# Tuning a minibinder against a Vibrio DUF1330 protein

The target is a DUF1330 domain-containing protein from Vibrio, possibly just one domain of it. Its binding site is a patch of helices and loops, which a 94-residue minibinder meets with its first two helices.

Target sequence: MTTTYLYIQFKIEDKDAFREYAQRVPETMKIYGGKMIAFNKSPIALHGELSSEACVLQEWPSVNAAKQWQDSPEYAPLKKLRDEKAMSKVKIIPIPAMQ

Starting binder: SEELRQIREQIRAMIAFHLRAAEKNPGNAEKHRKHVLARLRTFRAMVDESDASPEEKRRMKRLIRRIHRLLRRPPKSFEEFARRARRILKLLSQ

A model of the two together, with the target as the first chain:
């Protein structure tokens, strides 16, 4: 199994919904071995143009663990909050840890 | 073994999550219990597939069996479910 990072880009649509989401999501990730590594609400590019407003880096023991979490009953209400209120333009890019 | 330590923490996080969720909606306690029981089977498989020693695997599987026994029978009430969940959290902190 290979440690996998999820690089996630998104636009925040509702600040209060995002705050609720962000407060509650880490406990659901822990069940599946995930953890929040980094967050930038308003990134400033060191070079080039940014294509998103915010980004997150998550660490998972495997891509499968991240998929199990995304499809989990524990995450499901937060996934709904994410998609219906908190965010748009969500892109999730798995990046395997270098060996 | 670090892998077993991570599995132990994942079990603890699951129990804590479902206890809190049931506290907010006690009518769903049975749904939470059933989900936890089903997920325990997955955790047992993860222990078997880990790189831990046979002795470490045996100890972890005994702990999983104790947790299963505490949740196996449907509780008479939310309060009974909560007492069992808190006992499980205490076991996981040892």
């Amino acid at each position: 199994m290979t440690t996998t990072y999820l690089y996630i880009q998104f636009k925040i649509e509702d600040k209060d919904a995002f705050r609720e989401y962000a407060q509650r999501v880490p406990e659901t990730m822990k069940i599946y071995g995930g953890k929040m590594i980094a967050f930038n609400k308003s990134p400033i590019a060191l070079h080039g143009e940014l294509s998103s407003e915010a980004c997150v880096l998550q660490e998972w023991p495997s891509v499968n663990a991240a998929k199990q979490w995304q499809d989990s009953p524990e995450y499901a209400p937060l996934k709904k909050l994410r998609d219906e209120k908190a965010m748009s333009k969500v892109k999730i890019i798995p990046i395997p840890a270098m060996q | 073994s670090e892998e077993l330590r991570q599995i132990r923490e994942q079990i603890r996080a699951m129990i804590a999550f479902h206890l809190r969720a049931a506290e907010k909606n006690p009518g769903n306690a049975e749904k939470h219990r059933k989900h936890v029981l089903a997920r325990l089977r997955t955790f047992r498989a993860m222990v078997d597939e880990s790189d831990a020693s046979p002795e470490e695997k045996r100890r972890m599987k005994r702990l999983i069996r104790r947790i299963h026994r505490l949740l196996r029978r449907p509780p008479k009430s939310f309060e009974e479910f909560a007492r069992r969940a808190r006992r499980i959290l205490k076991l996981l902190s040892q």

The target's helices contribute E27, T28, K30, I31, Y32 and Q68 to the site, and its loops add G33, P73 and E74. All structures and binding outcomes here come from computation, with nothing measured.

## 1. R39Y

Binder R39, in helix 2, rests against target Y32 and hydrogen-bonds to Q68. Does the R39Y candidate still hold onto the target as well? No, it is predicted to hold on less well.

Tyrosine keeps the Y32 contact but loses the Q68 bond, while binder Q10 gains a hydrogen bond to the backbone of target I31. Either the lost bond or the lost charge could be responsible. R39 stays.

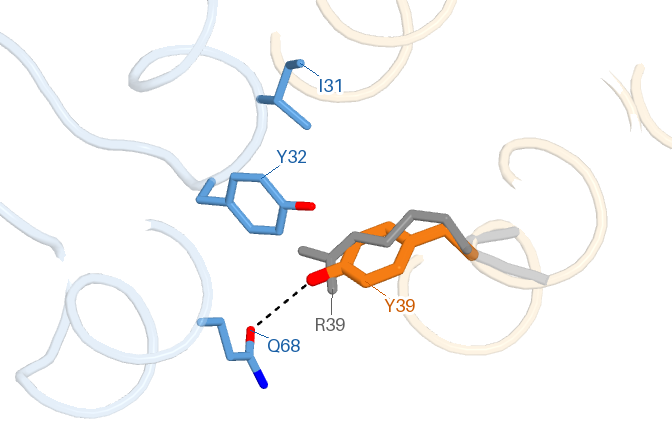
R39Y is shown with the old side chain in gray, the new one in orange and target I31, Y32 and Q68 in blue. Only one of the repeated predictions is pictured each time, with dashes for its possible hydrogen bonds; some don't hold up in repeat predictions, and the text doesn't count them.

## 2. M14L

Binder M14, in helix 1, lies against target I31. How does M14L look for binding? Promising: predicted binding improves, making this the best design so far.

Leucine contacts the same residue. Being less flexible than methionine, it may settle more readily onto that hydrophobic surface.

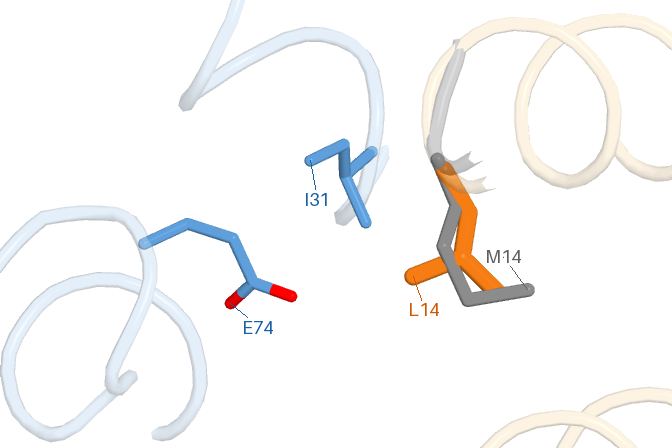
M14L is shown with target I31 and E74.

## 3. Q10W

Binder Q10, in helix 1, lies across target I31, Y32 and G33. Is Q10W favourable or unfavourable for binding? Strongly unfavourable, the model predicts, so Q10 stays.

Tryptophan keeps G33 and reaches target P61 but leaves I31 and Y32, probably because its ring is too bulky for glutamine's place. A new salt bridge between binder E9 and target K30 does not compensate.

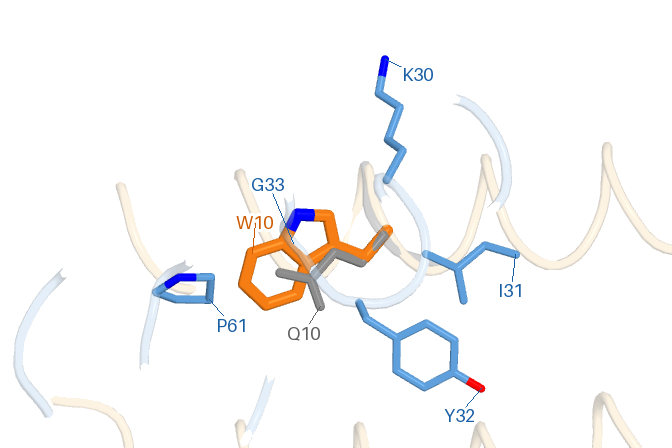
Q10W is shown with target K30, I31, Y32, G33 and P61.

## 4. I11V

Binder I11, in helix 1, makes no lasting contact with the target. Does the I11V candidate hold on as well as before? Yes, about as well in the prediction.

Valine also stays clear of the target, which likely explains why trimming a carbon matters little. The change is not kept.

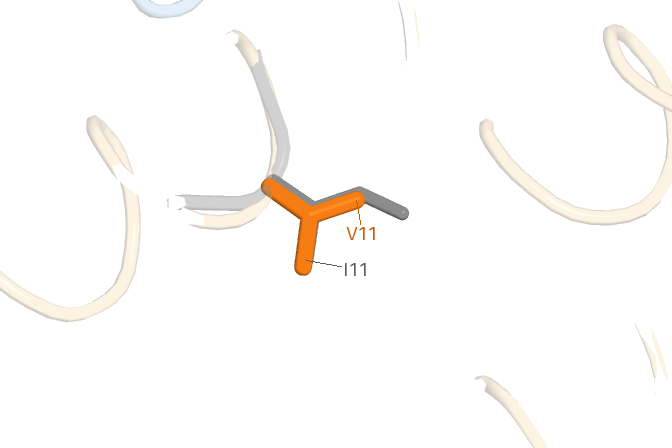
I11V is shown with no target residue near enough to draw.

## 5. Q10L

Binder Q10 covers target I31, Y32 and G33. How does Q10L look for binding? Poor; predicted binding deteriorates, and glutamine remains.

Leucine only grazes those residues and target K30. Its branched shape seems to fit less closely, so being hydrophobic is not enough here.

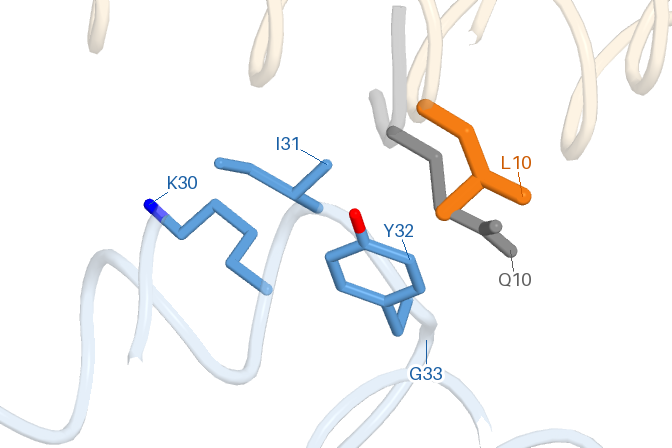
Q10L is shown with target K30, I31, Y32 and G33.

## 6. R20A

Binder R20, in helix 1, forms a salt bridge with target E27. Is R20A favourable or unfavourable? Neither; its computed effect looks neutral.

Alanine gives up the bridge and finds no consistent contact. The charge pair may be worth little because water competes for both partners. With nothing gained, R20 remains.

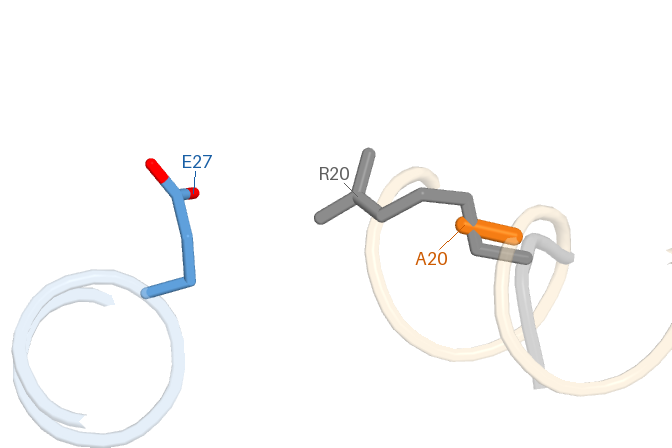
R20A is shown with target E27.

## 7. R39N

Binder R39 leans on target Y32 and bonds to Q68. Does the R39N candidate hold on as well? No, its predicted hold is weaker, and it is set aside.

Asparagine merely brushes target Y32 and E74, although binder Q10 again bonds to the target's I31 backbone. A short, neutral side chain probably lacks the reach or charge this position needs.

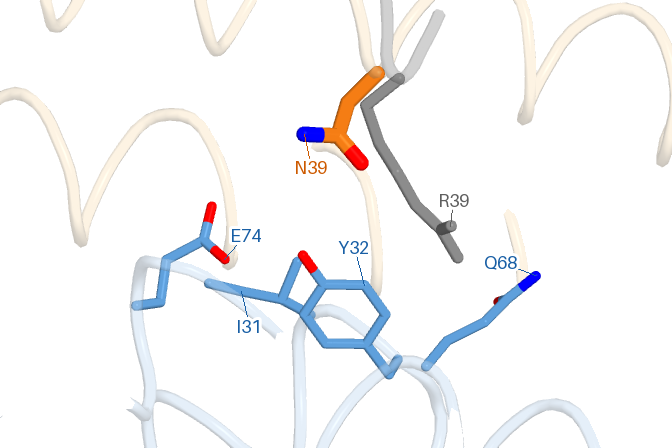
R39N is shown with target I31, Y32, Q68 and E74.

## 8. R39Y

Tyrosine again replaces binder R39, the partner of target Y32 and Q68, now with binder L14 present. How does R39Y look this time? Poor; modelled binding falls, so R39 stays.

As before, the Y32 contact survives, the Q68 bond goes, and binder Q10 bonds to the target's I31 backbone. Leucine at 14 apparently does not alter this position's preference.

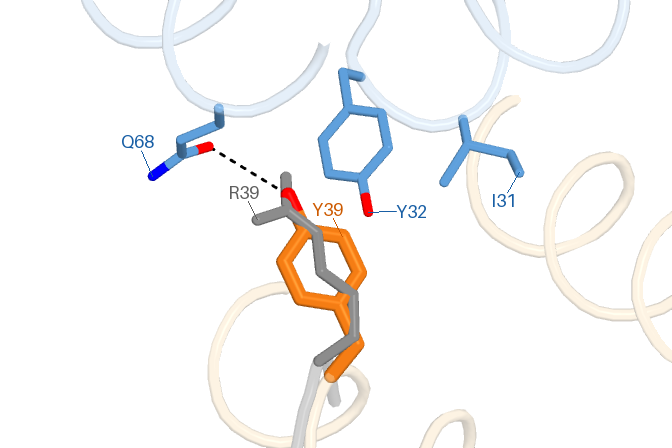
R39Y is shown with target I31, Y32 and Q68.

## 9. H18F

Binder H18, in helix 1, sits against target E74 and hydrogen-bonds to it. Is H18F favourable or unfavourable? Unfavourable for predicted binding, so histidine is retained.

Phenylalanine still touches E74 but cannot supply the bond. That probably leaves the carboxylate partly covered without a polar partner in histidine's place.

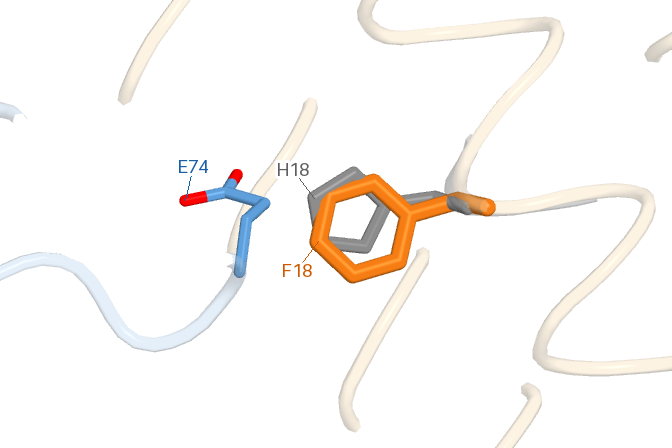
H18F is shown with target E74.

## 10. R39K

Binder R39 contacts target Y32 and hydrogen-bonds to Q68. Does the R39K candidate hold on as well? Yes, it is expected to do about as well, though it does not displace the best design so far.

Lysine keeps Y32 and loses Q68, and binder Q10 bonds to the target's I31 backbone. Tyrosine has these same contacts yet fares worse, suggesting that a long, positive side chain matters more than the Q68 bond.

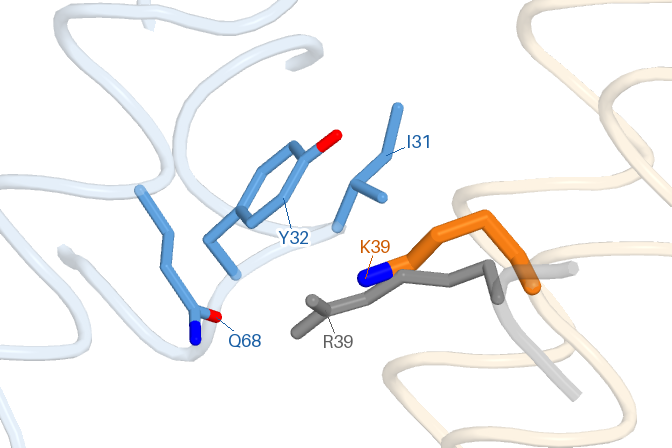
R39K is shown with target I31, Y32 and Q68.

## 11. F43P

Binder F43, in helix 2, only skims target I31. How does F43P look for binding? Unremarkable, with predicted binding essentially unchanged.

Proline has no stable contact with the target, and the lost touch is probably too faint to matter. Proline tends to disrupt helices, however, and a neutral binding result does not establish a stable fold. F43 stays.

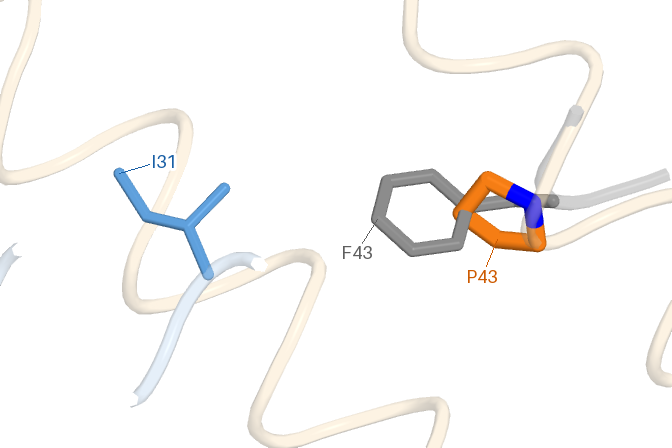
F43P is shown with target I31.

## 12. F17Y

Binder F17, in helix 1, nestles among target E27, T28, I31 and E74. Is F17Y favourable or unfavourable? Neither; the prediction is about level, and F17 is kept.

Tyrosine preserves those contacts and adds a hydrogen bond to the E74 backbone. That bond may only repay the cost of stripping water from the hydroxyl.

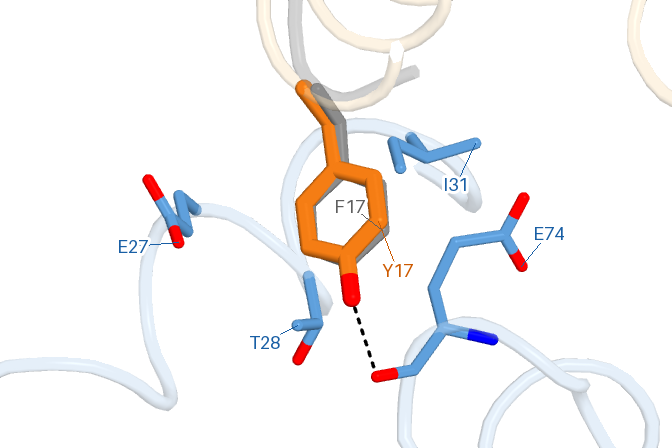
F17Y is shown with target E27, T28, I31 and E74.

## 13. H35W

Binder H35, in helix 2, touches target P73 and E74 and hydrogen-bonds to the latter. Does the H35W candidate hold on as well? Yes, and it is predicted to hold on even better, becoming the best design so far.

Tryptophan gives up E74 and rests on P73. Aromatic faces pair well with proline rings, so its broader surface may outweigh the lost bond, especially with binder H18 still serving E74.

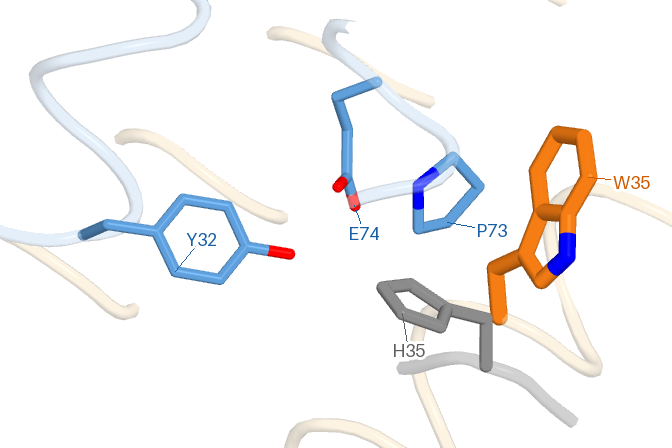
H35W is shown with target Y32, P73 and E74.

## 14. F17L

The ring of binder F17 meets target E27, T28, I31 and E74. How does F17L look for binding? Poor; computed binding weakens, so phenylalanine stays.

Leucine touches the same residues, so the contacts alone do not explain the loss. Since tyrosine is tolerated, a flat aromatic ring may fill this space better.

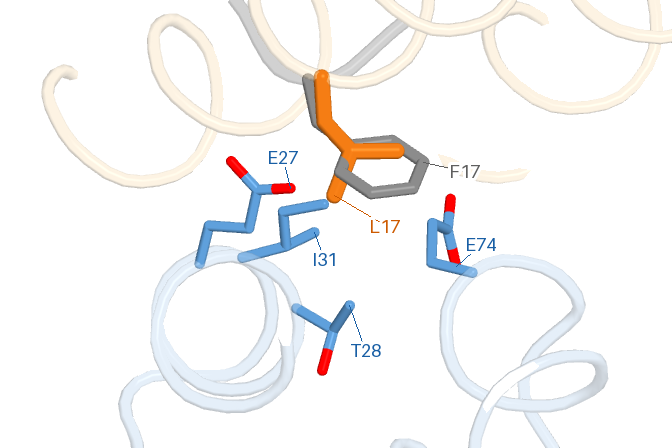
F17L is shown with target E27, T28, I31 and E74.

## 15. T42V

Binder T42, in helix 2, makes glancing contact with target Q68. Is T42V favourable or unfavourable? Neither; it looks neutral in the model and is not carried forward.

Valine replaces the hydroxyl with a methyl and makes no persistent contact. The position seems too peripheral for this to matter.

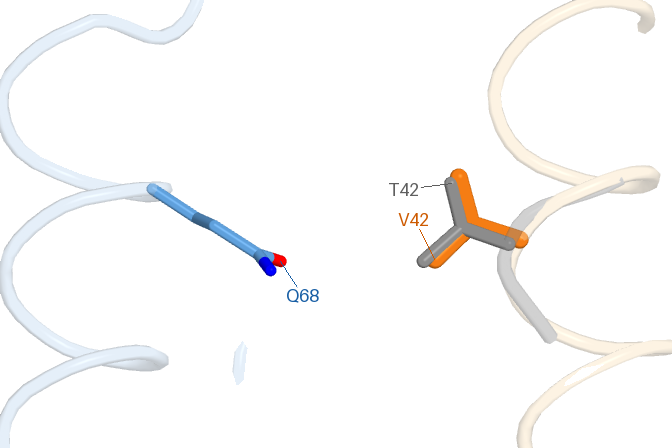
T42V is shown with target Q68.

## 16. R39Q

Binder R39 lies along target Y32 and bonds to Q68. Does the R39Q candidate hold on as well? No, it is predicted to hold on less well, and arginine remains.

Glutamine scarcely reaches Y32 and loses the Q68 bond, while binder Q10 once more bonds to the target's I31 backbone. This fits a preference for length and positive charge.

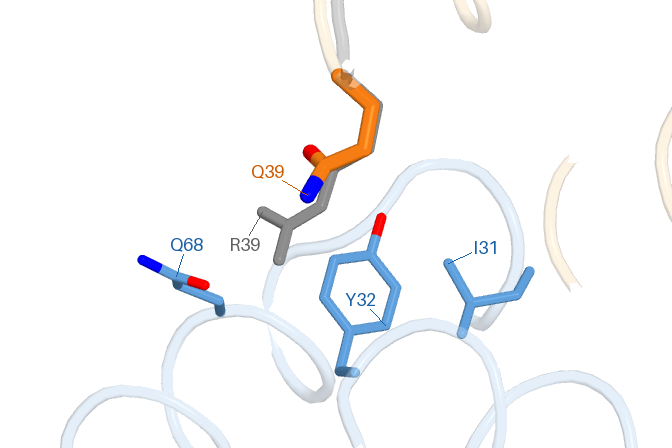
R39Q is shown with target I31, Y32 and Q68.

## What this target wants

The best design overall is M14L/H35W. Its predicted binding is far better than that of the starting design, and its interface is modelled with confidence.

Final binder: SEELRQIREQIRALIAFHLRAAEKNPGNAEKHRKWVLARLRTFRAMVDESDASPEEKRRMKRLIRRIHRLLRRPPKSFEEFARRARRILKLLSQ

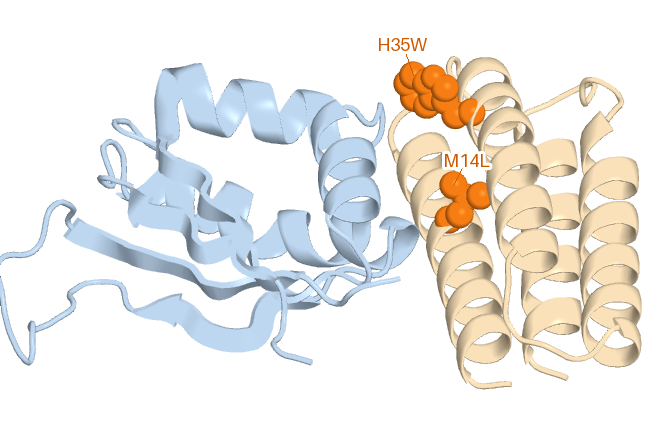
The final complex is shown with the target in pale blue, the binder in pale orange and the M14L/H35W side chains as orange spheres.

On the binder's first helix, the predictions favour glutamine at 10 across target I31, Y32 and G33, and leucine at 14 against I31. They also favour an aromatic ring at 17 among target E27, T28, I31 and E74, and histidine at 18 to hydrogen-bond with E74. On the second helix, they favour tryptophan at 35 on target P73 and a long, positive side chain at 39 beside target Y32.

The changes tried at binder positions 11, 20, 42 and 43 make little computed difference. The predictions argue against tryptophan or leucine at 10, leucine at 17, phenylalanine at 18, and uncharged tyrosine, asparagine or glutamine at 39.